Side-chain swaps in a minibinder against an acyltransferase

The target was 1-acyl-sn-glycerol-3-phosphate acyltransferase from Actinomycetota.

Target sequence: MSTSIADESVSPEEWTEAVSERRGWKLYQTVRLILRPLRWWARVQSKGLEYLPATGPALIVSNHDSWLDPLAMIEVMMWKKRQLRFLAKHTLWKFRPLAWIMDQAAQIPIRRGEGDTGALDAAAEAAGRGEMIGIFPEGTLSRGTVLRARKGVSRLARACPGVPVVLVAVTGSSDLKRFPKRPQVTVEFFEPAGGQMGTDEDPQEFSQRLLDEIRTKAPRTR

Starting binder sequence: EEEDDKNHEREIMEAKEFLKKFKKFFKRDVGEATGDPDNEELDKAIDKALDAMFLVVAAFFYNPF

Co-folded model of the target and the binder:
């Protein structure tokens, strides 16, 4: 596990621009163009962009209240010329046009129920190359319910020493349910108040304190 | 895992319902802007563009961990 990641990683001193981001630039700009009608409809704004590293990897940890959330995050990060990679369910690769898009965007497939060491290795490898990895500690849409934080965030953070965790609170995206009212979506970046993961910190406690901070800024809505 | 699959299915249905409403809304606005609400070629082009948009949206429907 760690050996394969180390073989392809870029040292912290070499973290300037991820090679994969240069390769994906054209696709991400094309995706932004394809999403132009939705981008026209949804009013997306940001706060705290200074917390997003200009170069090098980061683990982007966010709430998930709407299917619009990852798109809004990608859009805002593209304002800083950074590409966001997500861990996505492998069943999305079953439909060939969708599989092609996911592969071109360098998204990382996950298989449910395997403990998924392979996906964590792939994500850690991507972060080692200087890429930004998005993850939702709730694991699924909250839909107004209280969801426990999952350990995946902490496991990835432990696998990627030296890679900062940056928190994101996405608000306003649930306004899609009020069509034709235009949602006003805010993507706010901030640092964990309790700092990065401690050497001996319990994985569940780490993931939960991150989620708690996020949910202070992005209270669950129905 | 069954709960996550149910949430995924609901997310897909919500996105499909949104796309249906959005297509209708978007075609109406384009028809008003062009003054040609019955243009079949434009209507098909809009359908293709919005279907491509749906594929991109579907790529991000489900992100566990």
């Amino acid at each position: 596990m760690s050996t394969s990641i180390a073989d392809e990683s870029v040292s912290p001193e070499e973290w300037t621009e991820a090679v994969s981001e240069r390769r994906g630039w054209k696709l991400y700009q094309t995706v932004r163009l394809i999403l132009r009608p939705l981008r026209w409809w949804a009013r997306v704004q940001s706060k705290g962009l200074e917390y997003l590293p200009a170069t090098g990897p980061a683990l982007i940890v966010s709430n998930h209240d709407s299917w619009l959330d990852p798109l809004a995050m990608i859009e805002v990060m593209m304002w800083k010329k950074r590409q966001l990679r997500f861990l996505a369910k492998h069943t999305l690769w079953k439909f060939r046009p969708l599989a092609w898009i996911m592969d071109q965007a360098a998204q990382i497939p996950i298989r449910r129920g395997e403990g998924d060491t392979g996906a964590l290795d792939a994500a850690a490898e991507a972060a080692g190359r200087g890429e930004m990895i998005g993850i939702f500690p709730e694991g699924t849409l909250s839909r107004g319910t209280v969801l426990r934080a999952r350990k995946g965030v902490s496991r990835l953070a432990r696998a990627c020493p030296g890679v900062p965790v940056v928190l994101v609170a996405v608000t306003g995206s649930s306004d899609l349910k009020r069509f034709p009212k235009r949602p006003q979506v805010t993507v706010e970046f901030f640092e964990p108040a309790g700092g990065q993961m401690g050497t001996d910190e319990d994985p569940q406690e780490f993931s939960q304190r991150l989620l708690d901070e996020i949910r202070t800024k992005a209270p669950r809505t129905r | 895992e069954e709960e996550d699959d149910k949430n995924h299915e609901r997310e897909i249905m919500e996105a499909k319902e949104f796309l249906k409403k959005f297509k209708k809304f978007f075609k109406r606005d384009v028809g008003e802007a062009t003054g040609d609400p019955d243009n079949e070629e434009l209507d098909k082009a809009i359908d293709k563009a919005l279907d491509a948009m749906f594929l991109v949206v579907a790529a991000f429907f489900y992100n566990p961990f």

All structures and binding outcomes here came from computation, and none was measured.

In trial 1, p.Asn7Glu/p.Val57Ala may have left the binder about as potent in predicted binding as the start. The swaps added a negative charge in helix 1 and trimmed a hydrophobic side chain in helix 2. Neither version could be placed reliably on the target, so there were no contacts to interpret. The start remained the parent, meaning the best design so far.

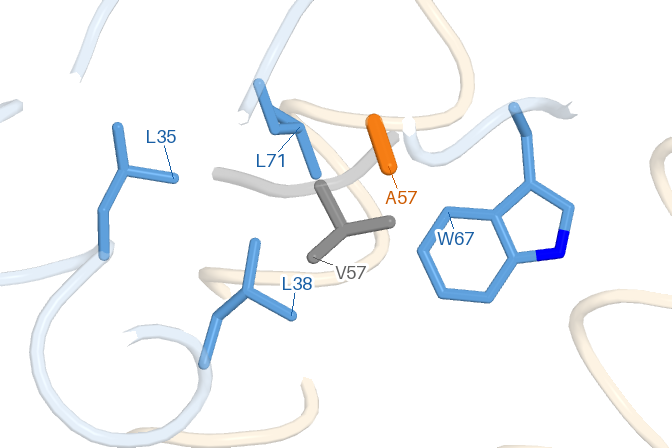
The p.Val57Ala swap, with the old side chain gray, the new one orange, and target Leu35, Leu38, Trp67 and Leu71 blue. The close-ups each come from a single predicted structure, whose polar contacts are dashed; some don't hold up in repeat predictions, and the text doesn't count them.

The way I saw it, p.Phe65Tyr in trial 2 was a non-event for predicted binding. Adding a hydroxyl to the binder's C-terminal ring left its placement unresolved, and the swap was dropped.

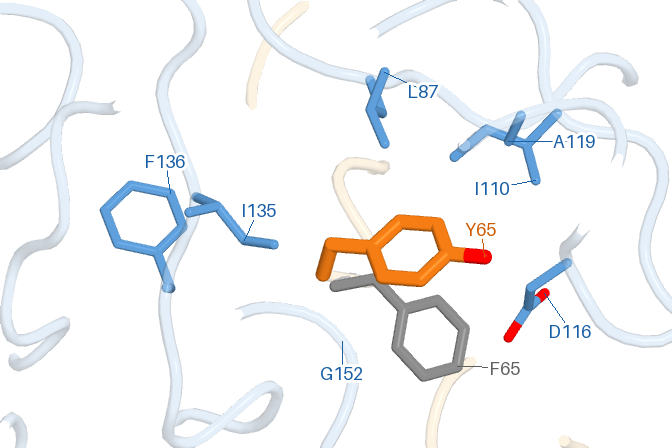
The p.Phe65Tyr swap with target Leu87, Ile110 and Ile135.

Trial 3, p.Tyr62Pro, was likely beneficial for modelled binding and gave a new parent. The binder now took a defined position, with Pro62, in the loop after helix 2, resting against target Pro70 and Phe136. Proline is compact and restricts the backbone, so it may have shaped this tail to fit where tyrosine could not.

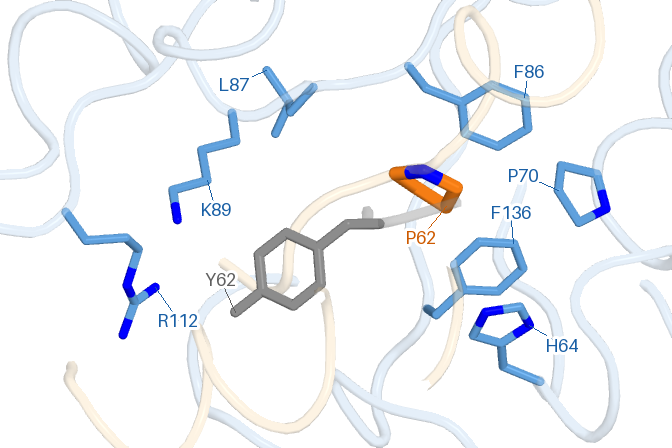
The p.Tyr62Pro swap with target His64, Pro70 and Phe136.

In trial 4, p.Arg10His/p.Phe18Ile sharply lowered predicted binding and was discarded. In the parent's helix 1, Arg10 lay against target Arg143 despite their like charges, while Phe18 nestled among target Leu38, Trp41, Trp67, Leu176 and Phe179. The variant had no dependable placement. I suspected that isoleucine could not span that broad hydrophobic patch, but neither swap was tested alone.

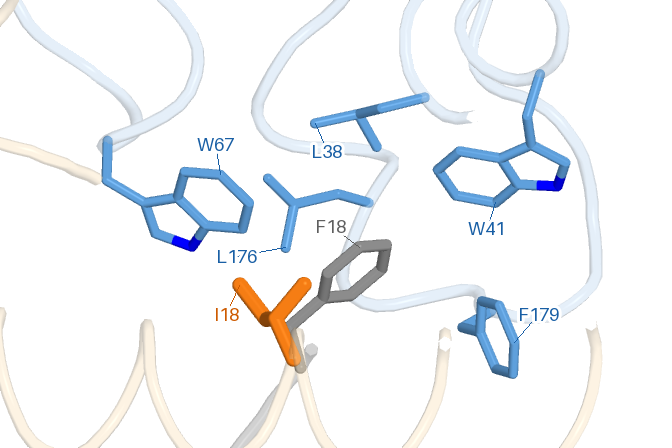
The p.Phe18Ile swap, overlaid on the parent's pose, with target Trp41, Trp67 and Phe179.

Trial 5, p.Lys21Glu/p.Phe60Ser, appeared severely detrimental to computed binding, so the parent stayed. Binder Lys21 in helix 1 had leaned on target Phe179, and Phe60 at the end of helix 2 had sat among target Tyr28, Val31, Leu71, Ile74, Ala105 and Gln107. Afterwards the binding mode became uncertain. A small, polar serine would fill that largely greasy pocket poorly, though the charge reversal could also have contributed.

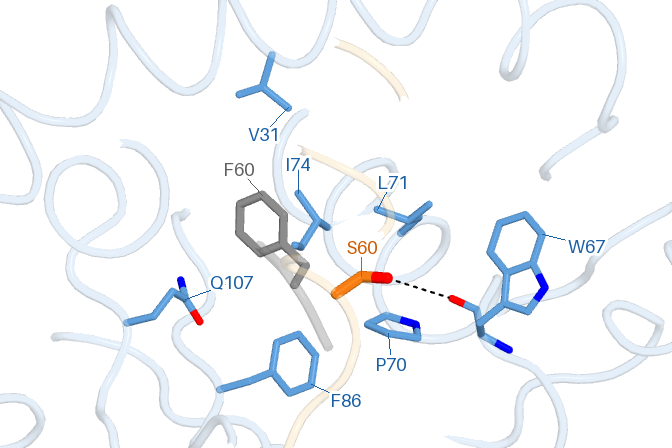
The p.Phe60Ser swap with target Val31, Leu71, Ile74 and Gln107.

In trial 6, p.Leu55Val/p.Phe65Arg may have rendered the binder less potent in predicted binding, and it was not kept. Leu55 in helix 2 had touched target Phe95, while the terminal Phe65 had met target Leu87, Asp116, Leu120, Ile135 and Gly152. The variant could not be positioned with confidence. Arginine plausibly suited those mostly nonpolar surroundings badly, even with Asp116 nearby, and valine may have lacked leucine's reach.

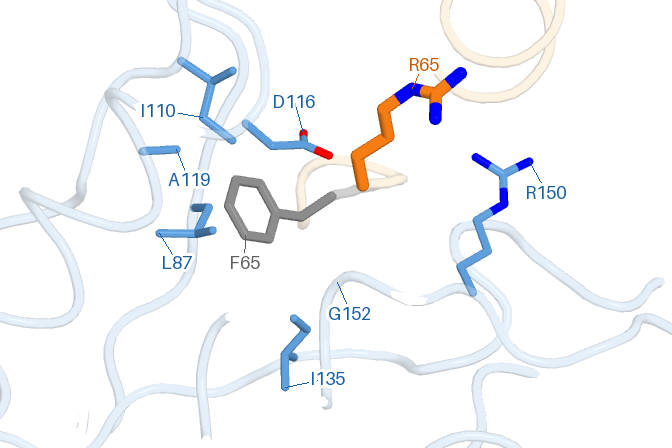
The p.Phe65Arg swap with target Leu87, Asp116 and Ile135.

As I read it, p.Glu11Thr/p.Asn63Ala in trial 7 was a gain for predicted binding, and both swaps were carried forward. In helix 1, Thr11 kept glutamate's packing against target Trp67 and Leu141 but hydrogen-bonded to target Arg143 instead of His64. Binder Asn7 also gained hydrogen bonds to Arg143 and the Leu141 backbone. In the tail, Ala63 lost contact with target Ile110 but retained the backbone hydrogen bond to Leu87 and the packing against Ala88 and Lys89. The new polar network may have outweighed the lost packing, although the credit could not be divided between the swaps.

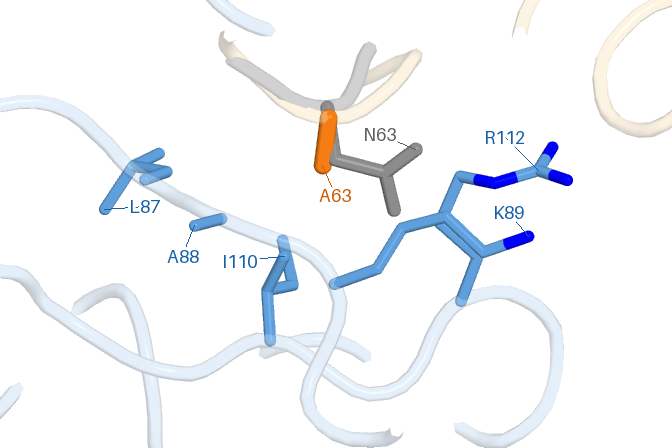
The p.Asn63Ala swap with target Leu87, Ala88, Lys89 and Ile110.

Trial 8, p.Glu14Trp, was likely detrimental to modelled binding and was set aside. Glu14 in helix 1 had formed a salt bridge with target Arg143. Tryptophan instead spread over target Ser66, Trp67, Leu141, Leu176 and Lys177, while binder Asn7 lost its hydrogen bonds to target Thr140, Leu141 and Arg143. Extra packing apparently did not repay the loss of that polar network.

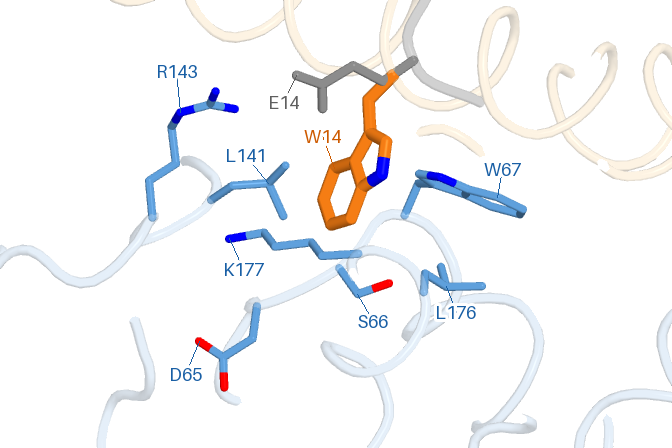
The p.Glu14Trp swap with target Trp67, Leu141 and Arg143.

In trial 9, p.Phe65Ile kept predicted binding steady, and the parent retained phenylalanine. The terminal isoleucine still touched target Ile110 and Ile135, gave up Leu87, Asp116, Leu120 and Gly152, and made a backbone hydrogen bond with target Gly139. This site seemed to tolerate a smaller hydrophobic side chain without a ring.

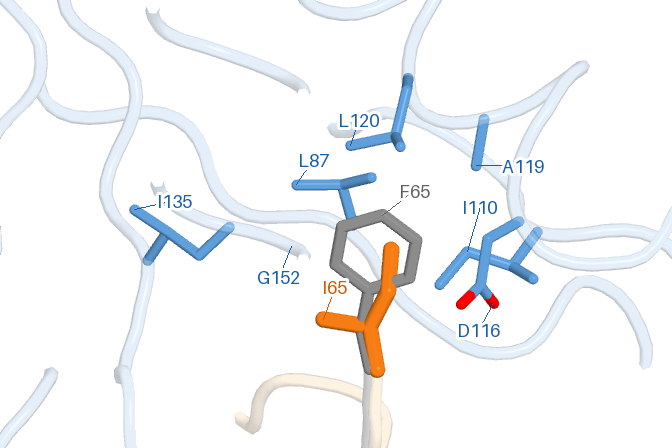
The p.Phe65Ile swap with target Ile110, Leu120 and Ile135.

Trial 10, p.Ala59Tyr, appeared strongly detrimental to computed binding and was rejected. Ala59 in helix 2 had sat against target Ile101, whereas tyrosine reached Leu98 and Met102. Binder Leu55 lost target Phe95 and Ile101, and binder Val57 lost target Leu71. My inference was that the bulky ring disturbed the seating of a closely fitted helix.

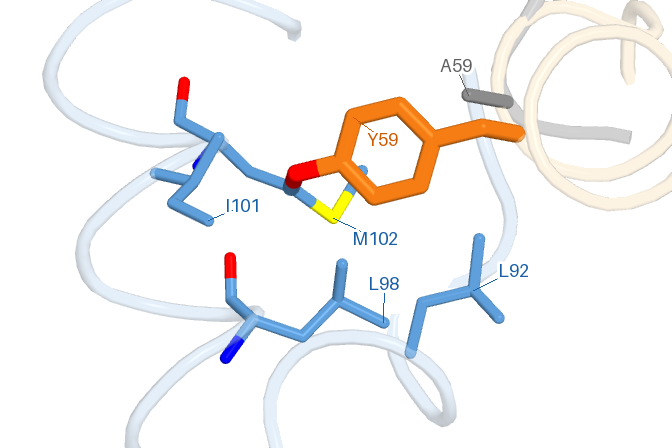
The p.Ala59Tyr swap with target Leu98, Ile101 and Met102.

In trial 11, p.Ala58Val may have made the binder more potent in predicted binding, and it joined the parent. Alanine at this helix 2 position had touched only target Leu98, while valine also reached Leu92. Binder His8 picked up Leu92 too, and Phe18 regained target Leu38, although some packing elsewhere was lost. The modest enlargement probably filled spare room between the two leucines.

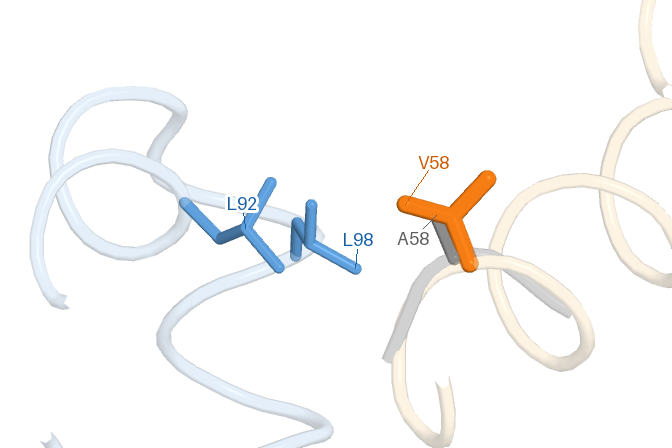
The p.Ala58Val swap with target Leu92 and Leu98.

To my eye, p.Phe61Tyr/p.Ala63Arg in trial 12 was a loss for predicted binding, and neither tail swap was kept. Tyr61 retained target Trp67, added packing against His64 and Pro70, and hydrogen-bonded to His64. Arg63 kept alanine's contacts and reached target Ile110, but brought a positive charge close to Lys89. Binder Asp5 also lost its salt bridges to target Lys89 and Arg112. Unfavorable electrostatics offered a plausible explanation, though the tyrosine could not be cleared.

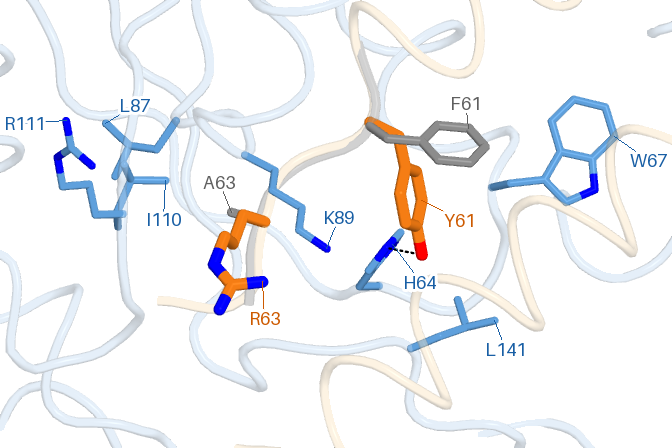
The p.Phe61Tyr/p.Ala63Arg swaps with target His64, Trp67, Lys89 and Ile110.

Trial 13, p.Ala15Gln/p.Phe26Tyr, was likely neutral for modelled binding, leaving the parent unchanged. Both helix 1 positions kept their partners, target Trp67 for Gln15 and target Pro37 and Trp40 for Tyr26. Some packing shifted elsewhere, but the added polar groups found no hydrogen bond with the target, which may explain the tie.

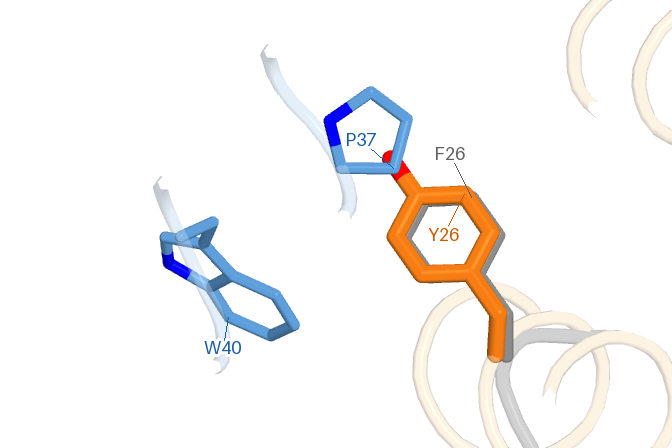
The p.Phe26Tyr swap with target Pro37 and Trp40.

In trial 14, p.Glu1Ser/p.Asp29Lys raised predicted binding, and both swaps were adopted. The N-terminal Glu1 had only grazed target Arg112, and serine had no lasting partner. In helix 1, Asp29 had merely brushed target Trp40, whereas lysine lay against it. Binder Phe25 also gained target Trp41, and Met53 gained target Ile34. Lysine's long chain and positive charge generally suit a tryptophan ring better than aspartate does, but its effect was not isolated.

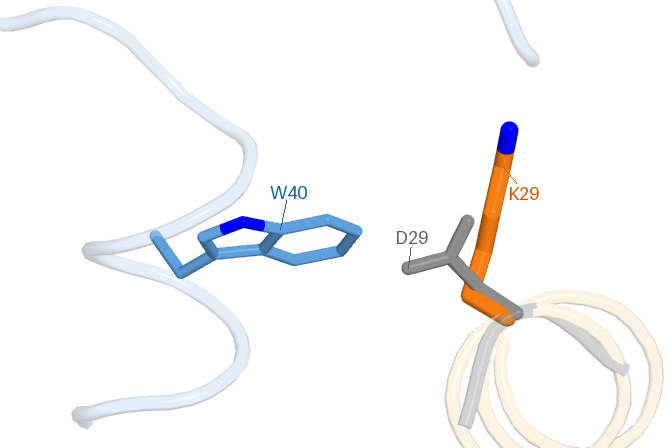
The p.Asp29Lys swap with target Trp40.

Trial 15, p.Leu55Glu/p.Phe60Ile, appeared detrimental to computed binding and was dropped. In helix 2, Glu55 lost leucine's contact with target Phe95 and only skimmed Leu98. Ile60 held target Leu71 and Ile74 but no longer reached Tyr28, Val31, Phe86, Ala105 or Gln107. A charge beside a hydrophobic surface, an underfilled pocket, or both could have been responsible.

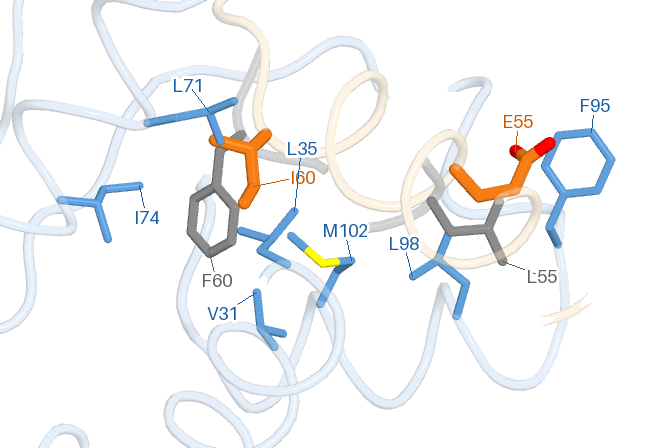
The p.Leu55Glu/p.Phe60Ile swaps with target Leu71, Ile74, Phe95 and Leu98.

In trial 16, p.Ala49Leu may have left the binder as potent as the parent in predicted binding, and it was not retained. Ala49 in helix 2 had no consistent partner, while leucine reached target Ile34 and Pro37. Other contacts came and went, with binder His8 losing target Leu92 and Phe18 losing target Leu38, so the changes perhaps cancelled out.

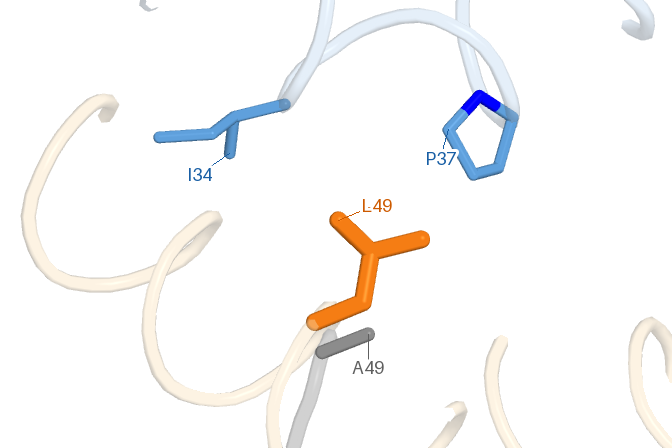
The p.Ala49Leu swap with target Ile34 and Pro37.

The best design overall came from trial 14 and carried p.Glu1Ser/p.Glu11Thr/p.Asp29Lys/p.Ala58Val/p.Tyr62Pro/p.Asn63Ala. It had a confidently modelled interface and was predicted to bind far better than the start.

Final binder sequence: SEEDDKNHERTIMEAKEFLKKFKKFFKRKVGEATGDPDNEELDKAIDKALDAMFLVVVAFFPAPF

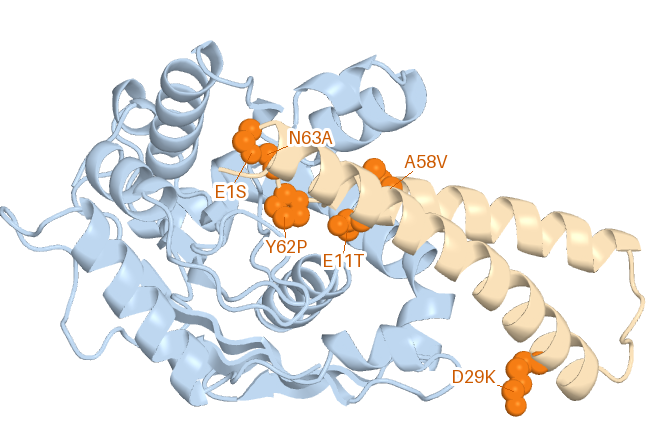
The whole final complex, with the target pale blue, the binder pale orange, and side chains that differ from the start as orange spheres.

For this target, the predictions favored large hydrophobic anchors on the binder: Phe18 among target Trp41, Trp67 and Phe179, Phe60 in the pocket around target Leu71 and Ile74, and phenylalanine or isoleucine at position 65. Helix 2 did best with leucine at 55, valine at 58 and a small alanine at 59. In the tail, the preference was for proline at 62 and a small, uncharged residue at 63, its backbone paired with target Leu87. The favored polar arrangement put binder Asn7, Thr11 and Glu14 around target Arg143, binder Asp4 and Asp5 opposite target Arg150 and Lys89, and binder Lys29 on target Trp40.

The predictions argued most directly against tyrosine at binder positions 59 and 62, and against trading the Glu14 salt bridge for bulk. With less certainty, because those swaps came in pairs, they also disfavored shrinking Phe18 or Phe60, placing a negative charge at 55, and putting arginine at 63 or 65.